The starting design is a nanobody directed at an ArsR family transcriptional regulator from a Candidatus Aminicenantes bacterium.

Target: MIKLSYEQKIREVSTWLEALANPLRLKLFRLLAEGDFCVCELQRLLEVEQSRLSHQLRLLRLSGLIEAKEEGRWSVYSMAPKWKKHPLVVALKEALPMEALEKEAIERTKRESLRLKRLTPAQV

Starting nanobody: QVQLQESGGGLVQAGSSLRLACAATGSTFGILAMGWYRQAPGKQRGMVAIINFFGIPEYADSVKGRFTISRDNAKNTVYLQMNSLKPEDTATYYCHALKLLGSGGDSDSRDYWGQGTQVTVSS

Structure prediction before any mutation:
């Protein structure tokens, strides 16, 4: 019945809100709206130790907000497809606009990424 | 508080199947994920399978393709279908639930555990 579908939507949005009620998770999700990143790239952008970052990424993944996949030796995190164009994410990006320094940091991280450059491991 | 009750364990021969069930009762609203961990003698407790409220599963590499986790949201129950069982699957299997806590404080989540059910796979 229609009532069950509404309750599912309530649970989905409630989970989204609870997952993002933490400042670090909110920052992580906001960054993943700008592109896909591995843990080391997120660590560089947020200057947070890896164990704390990994914990918060796990909670976001279990909440259904982000996904992880293996690309070579990297675990790459991305926003889950259902959320990428979702009205709540559109509103979030409008409420949390990136400033020029933050955009520059993201672009620098992408340029210097060993994962995106696909560099040969060694040249002697 | 959340209470977790496991069922379905037992002794079986290698190659057999078992189905575990875990029912959650109490303050179950806000449970983010439920799943199964296992602990064999002399080893640390390790994740076997987790499924979130929306039905997205995650598996340990050692069980992929053999185990299937599922959930019934109406019953607050998760199931683990264990096929092609091997002696190395022998362990105590613990139901686990993860509940998010609101912001603030030192903890942002809470783990709940069942008392465990024994699975023994003879060769």
């Amino acid at each position: 019945m229609i009532k069950l579908s509404y309750e599912q939507k309530i649970r989905e949005v409630s989970t989204w809100l609870e997952a993002l009620a933490n400042p670090l998770r909110l920052k992580l999700f906001r960054l993943l709206a700008e592109g896909d990143f591995c843990v080391c790239e997120l660590q560089r952008l947020l200057e947070v130790e890896q164990s704390r970052l990994s914990h918060q990424l796990r909670l976001l993944r279990l909440s259904g907000l982000i996904e992880a996949k293996e690309e070579g030796r990297w675990s790459v995190y991305s926003m889950a497809p259902k959320w990428k164009k979702h009205p709540l994410v559109v509103a979030l990006k409008e409420a949390l606009p990136m400033e020029a320094l933050e955009k520059e940091a993201i672009e620098r991280t992408k340029r210097e990424s060993l994962r995106l450059k696909r560099l040969t491991p060694a040249q002697v | 508080q959340v209470q977790l009750q496991e069922s379905g364990g037992g002794l079986v021969q290698a190659g057999s199947s078992l189905r575990l069930a875990c029912a959650a009762t109490g303050s179950t609203f806000g449970i983010l994920a439920m799943g199964w961990y296992r602990q064999a003698p002399g080893k640390q407790r390790g994740m076997v399978a987790i499924i979130n409220f929306f039905g997205i599963p995650e598996y340990a590499d050692s069980v992929k393709g053999r185990f299937t986790i599922s959930r019934d949201n109406a019953k607050n129950t998760v199931y683990l279908q264990m096929n092609s069982l091997k002696p190395e699957d022998t362990a105590t299997y613990y139901c686990h639930a993860l509940k998010l806590l609101g912001s603030g404080g030192d903890s942002d989540s809470r783990d709940y555990w069942g008392q465990g059910t024994q699975v023994t796979v003879s060769s």

Residues are numbered sequentially along each chain, not by an antibody scheme. All structures and outcomes here are computational predictions about the interface, not measurements.

The nanobody lies against a mostly helical surface. In CDR1, the I31 backbone hydrogen-bonds to target R11, while L32 and A33 rest against target L62. In CDR2, F53 and F54 cover target R11, E12 and T15. In CDR3, L100 meets target E18 and A19, and D108 pairs with target R25. Each design is compared with the parent sequence, the best one so far.

## Tryptophan at 30

Q: How does G30W compare with the parent sequence?

A: It probably underperforms. G30, in CDR1, only grazes target R11 and E18. With tryptophan there, no reliable pose emerges, so contacts cannot explain the loss.

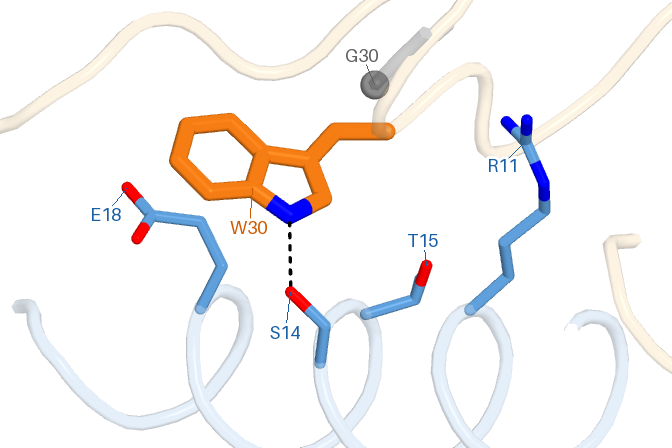
G30W beside target R11, S14, T15 and E18, with the old side chain gray, the new one orange and target residues blue. Each close-up shows one of several predicted models, with close polar atoms joined by dashes; the discussion ignores those that don't recur across predictions.

## Alanine at 109

Q: Is S109A expected to keep, gain or lose binding?

A: It is likely to lose a great deal. S109, in CDR3, has little contact with target H55 and L59, yet removing its hydroxyl leaves the pose uncertain. Perhaps it helps shape the loop.

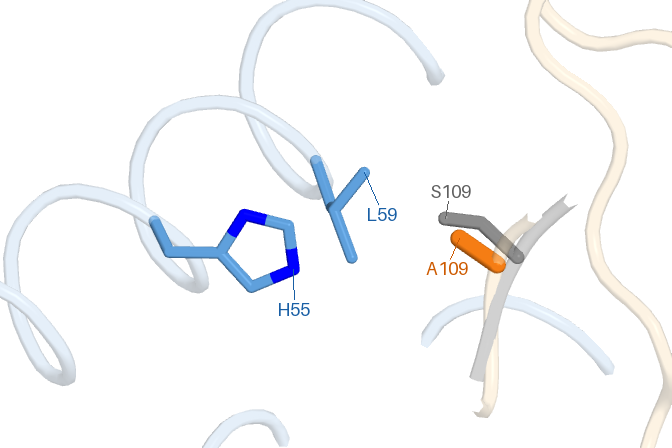
S109A near target H55 and L59.

## Leucine at 52

Q: Would N52L be expected to raise or lower binding?

A: Lower it sharply, most likely. N52, in CDR2, hydrogen-bonds to the backbone of target L62. Leucine's side chain cannot do so and may crowd the site. No dependable pose results.

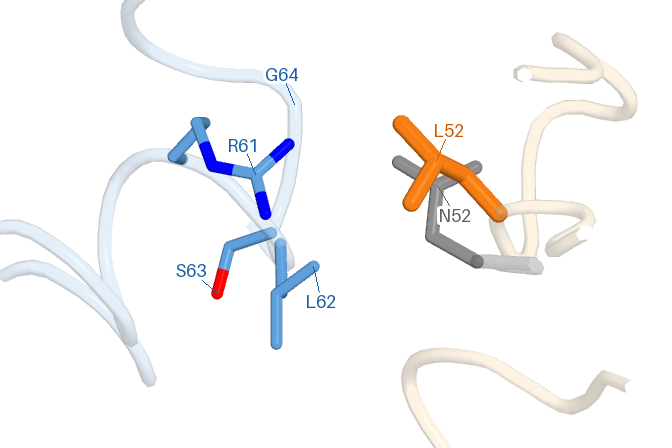
N52L near target R61, L62, S63 and G64.

## Alanine at 108

Q: How does D108A measure up?

A: It probably falls far short. D108, in CDR3, forms a salt bridge with target R25 and hydrogen bonds with target H55 and Q56. Alanine offers neither, which may be why the nanobody cannot be placed confidently.

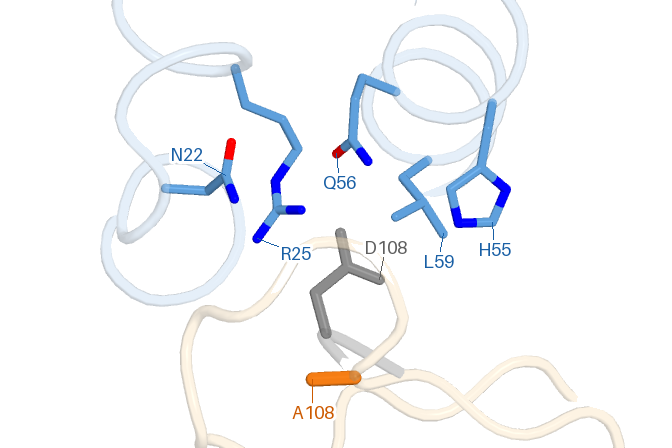
D108A near target R25, H55 and Q56.

## Isoleucine at 32

Q: Is L32I predicted to keep, gain or lose binding?

A: It is likely to keep it. Both isomers give CDR1 a hydrophobic contact with target L62 and S63. Binder N52 loses its hydrogen bond, and binder F54 trades target T15 for G64. The parent sequence stays.

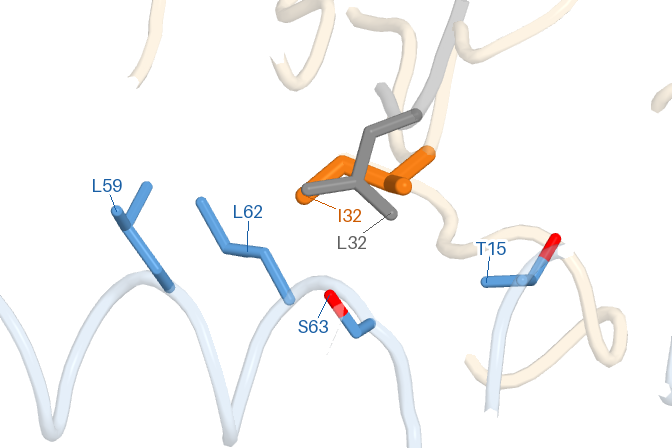
L32I near target L59, L62 and S63.

## Serine at 52

Q: Would N52S be expected to raise or lower binding?

A: Raise it, most likely. Serine gives up asparagine's hydrogen bond and nestles against target L62 and S63. Binder F53 gains contact with target E12 and T15 and a backbone-to-backbone hydrogen bond with L62, although binder I31 loses its bond to target R11. The smaller residue seems to let CDR2 settle closer. N52S joins the parent sequence.

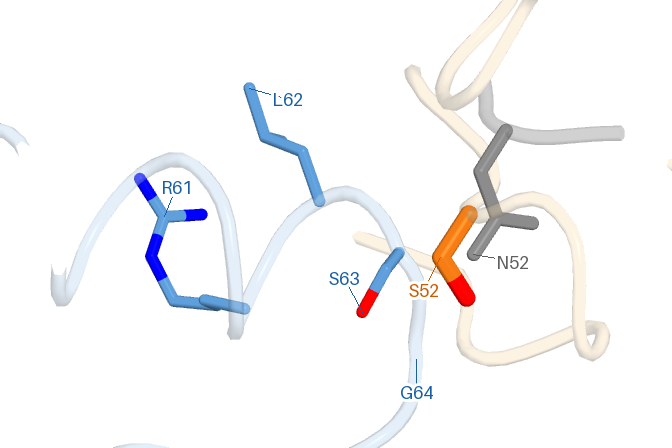
N52S near target R61, L62, S63 and G64.

## Tryptophan at 100

Q: How does L100W fare against the new parent sequence?

A: It probably does worse. L100, in CDR3, now leans on target E18. Tryptophan also reaches target A19 and R25, but the wider contact does not pay, perhaps because the ring is too bulky.

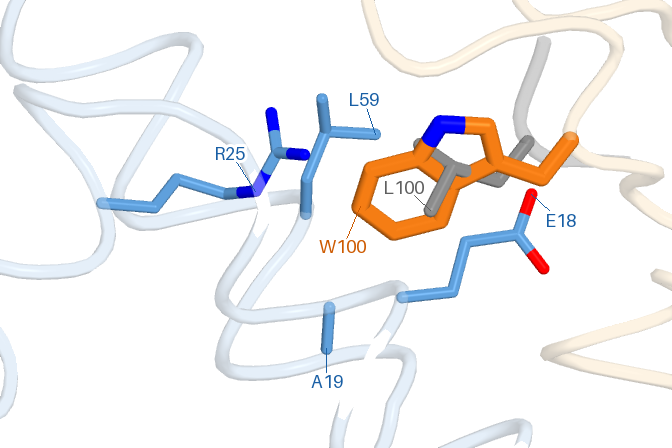
L100W near target E18, A19, R25 and L59.

## Aspartate at 58

Q: Is E58D expected to keep, gain or lose binding?

A: It is likely to keep it. E58, in CDR2, lies along target R61 and forms a salt bridge with it. The shorter aspartate hardly reaches R61, so that bridge seems dispensable here. The parent sequence retains glutamate.

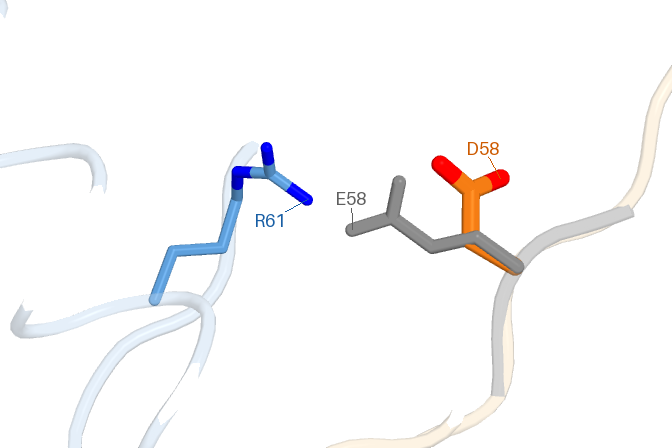
E58D near target R61.

## Leucine at 53

Q: Is F53L predicted to raise or lower binding?

A: Lower it greatly, most likely. F53, in CDR2, covers target R11, E12 and T15 while its backbone bonds to those of target L62 and S63. Leucine yields no trustworthy pose, suggesting that hydrophobicity alone cannot replace the flat ring.

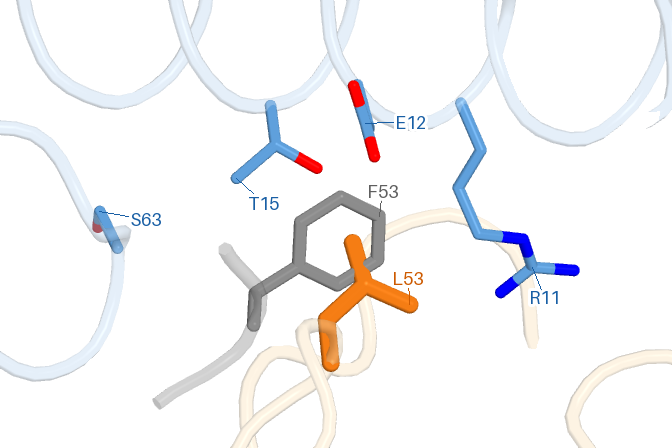
F53L near target R11, E12, T15 and S63.

## Leucine at 58

Q: How does E58L compare with the parent sequence?

A: It probably performs far worse. Leucine still touches target R61 but cannot form a salt bridge. Binder F53 also loses its backbone bonds to target L62 and S63, despite a few new contacts elsewhere. Since aspartate is tolerated without the bridge, the cost may come from losing the negative charge or unsettling CDR2.

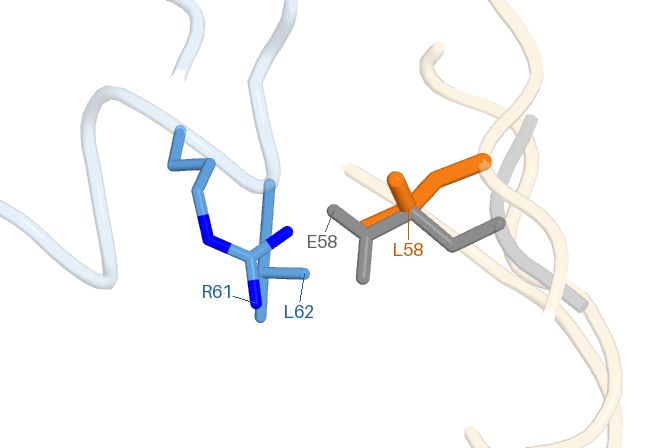
E58L near target R61 and L62.

## Asparagine at 100

Q: Is L100N predicted to keep, gain or lose binding?

A: It is likely to lose heavily. Leucine's contact with target E18 gives way to a faint brush with E18, A19 and R25. Binder F53 loses its backbone bond to target L62, and binder F54 leaves target W16. A small polar group seems a poor stand-in.

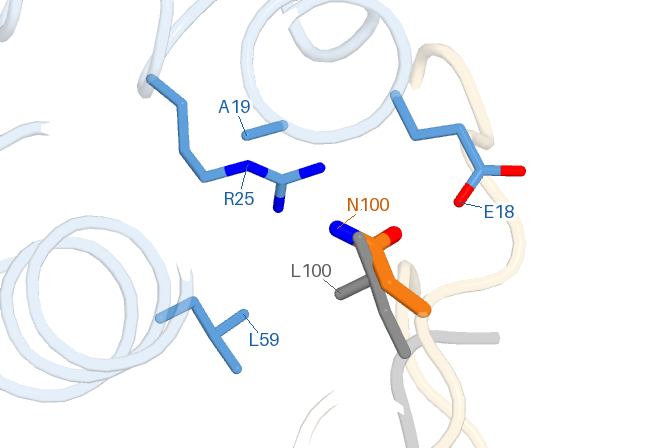
L100N near target E18, A19, R25 and L59.

## Position 30 revisited

Q: With S52 in the binder, would G30W be expected to raise or lower binding?

A: Raise it, most likely. Where glycine only skims target E18, tryptophan lies against it and hydrogen-bonds to target S14. Binder F54 loses contact with target T15, and binder N73 its bond to target R11. Only N52S separates this design from the earlier G30W, so the serine may seat the nanobody in a way that accommodates the ring. G30W joins the parent sequence.

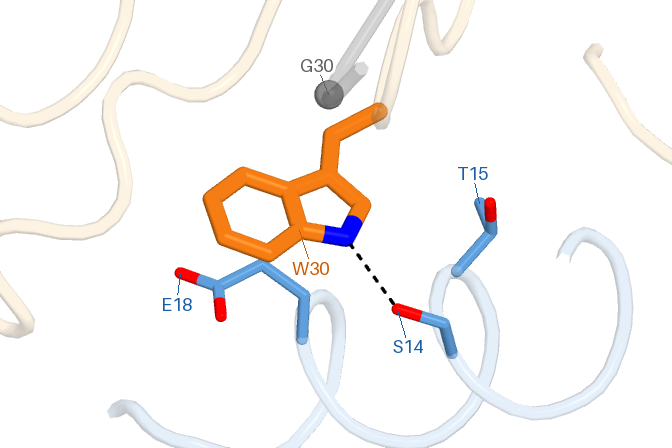
G30W near target S14, T15 and E18.

## Aspartate at 100

Q: How does L100D fare against the N52S/G30W parent sequence?

A: It probably does far worse. Replacing leucine with aspartate puts a negative charge beside target E18, and repulsion is a plausible cause. The pose shifts: binder W30 loses its bond to target S14, while binder T28 and F29 let go of target R11.

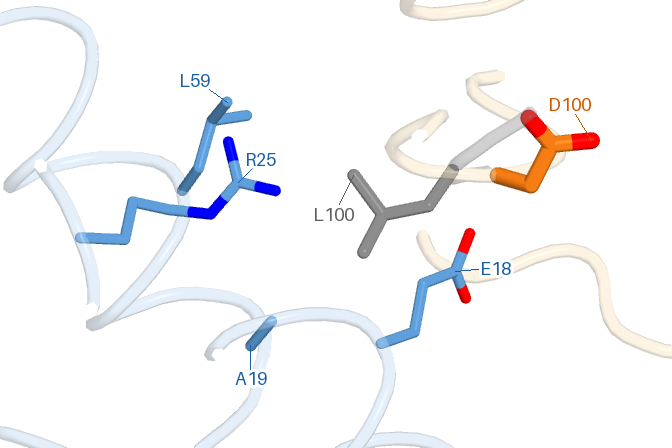
L100D near target E18, A19, R25 and L59.

## Tyrosine at 100

Q: Is L100Y expected to keep, gain or lose binding?

A: It is likely to lose some. Tyrosine keeps leucine's contact with target E18, adds target R25 and L59, and hydrogen-bonds to R25. Binder L98, however, loses its hold on L59. As with tryptophan, a large ring may crowd this spot.

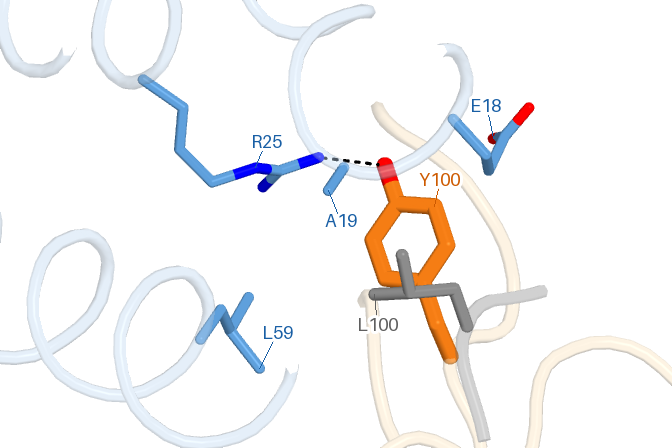
L100Y near target E18, A19, R25 and L59.

## Position 58 revisited

Q: With W30 in the binder, is E58D predicted to raise or lower binding?

A: Lower it, most likely. This time both acids form the salt bridge with target R61, and the only contact lost is between binder framework residue A74 and target Q8. The contacts do not readily explain the drop.

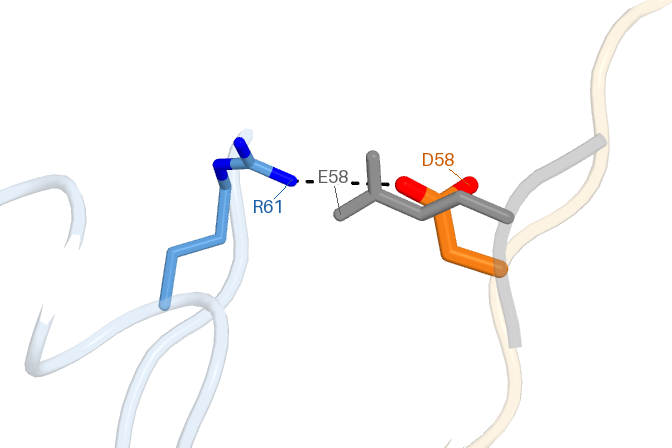
E58D near target R61.

## Tryptophan at 53

Q: How does F53W measure up?

A: It probably falls far behind. Tryptophan still covers target R11, E12 and T15 and adds a hydrogen bond to E12, but the backbone bonds to target L62 and S63 disappear. Binder S52, F54 and I56 lose contact with target L62, L65 and G64, respectively. The larger ring appears to pry CDR2 away.

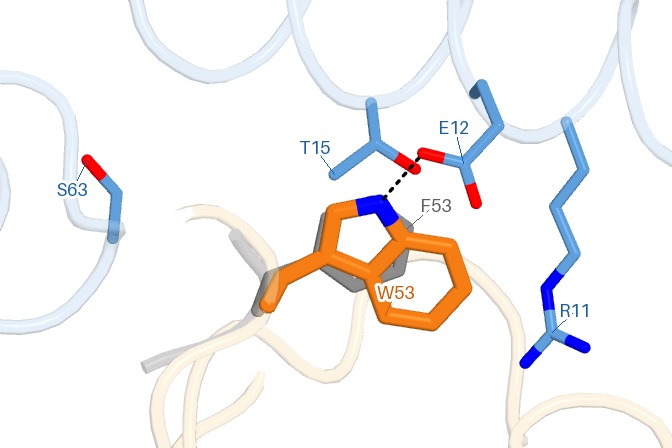
F53W near target R11, E12, T15 and S63.

## Position 100 revisited

Q: With W30 in the binder, is L100N expected to keep, gain or lose binding?

A: It is likely to lose a great deal. Asparagine now touches target E18, as leucine does, and hydrogen-bonds to its backbone. Binder F29 and A74, though, lose contact with target R11 and Q8. The new bond apparently cannot replace leucine's nonpolar surface.

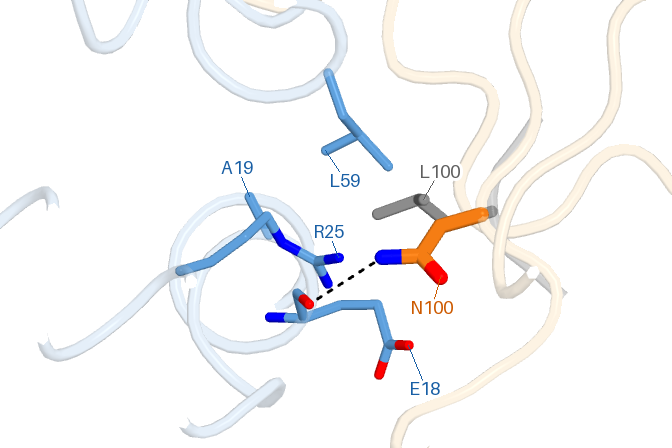
L100N near target E18, A19, R25 and L59.

## Serine at 53

Q: Would F53S be expected to raise or lower binding?

A: Lower it steeply, most likely. Serine removes the ring that spans target R11, E12 and T15, and no convincing pose remains. Alongside leucine and tryptophan, this suggests that the site needs phenylalanine's size and shape.

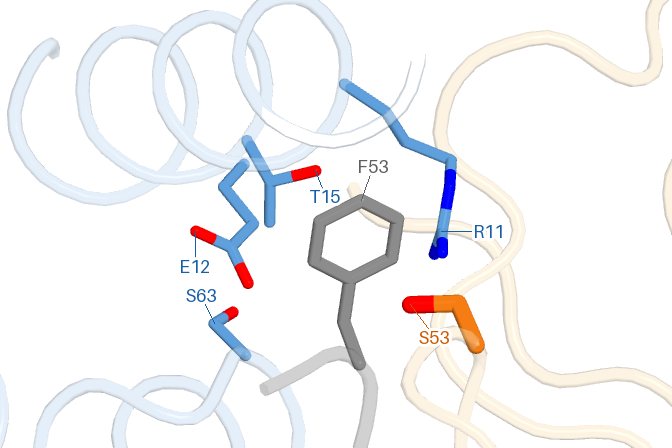
F53S near target R11, E12, T15 and S63.

## The resulting design

The best design overall is G30W/N52S. It is predicted to bind far better than the start, with a moderately confident interface.

Final nanobody: QVQLQESGGGLVQAGSSLRLACAATGSTFWILAMGWYRQAPGKQRGMVAIISFFGIPEYADSVKGRFTISRDNAKNTVYLQMNSLKPEDTATYYCHALKLLGSGGDSDSRDYWGQGTQVTVSS

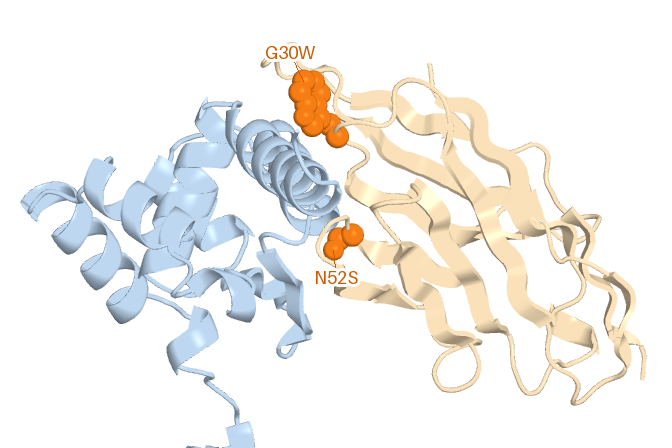
The whole final complex, with the target pale blue, the binder pale orange and the substituted side chains W30 and S52 as orange spheres.

## What this target wants

The predictions favor a binder whose CDR2 fits closely against target L62 and S63. That calls for a small serine at 52 and phenylalanine at 53, covering target R11, E12 and T15. Beside them, binder F54 contacts target W16, L65 and W83, though no substitution tests it. With S52 in place, tryptophan at 30 is favored against target S14 and E18, while position 32 accepts leucine or isoleucine in the starting design.

Acidic side chains suit the target's arginines, with binder E58 facing R61 and binder D108 facing R25. Position 100 prefers a medium-sized nonpolar leucine, and serine is worth keeping at 109.

The predictions argue against leucine at 52 or 58, a larger or smaller residue at 53, and alanine at 108 or 109. At 100, they disfavor bulky rings, asparagine and a negative charge beside target E18. Extra contacts alone do not ensure better predicted binding, and a substitution's effect can reverse when the parent sequence changes.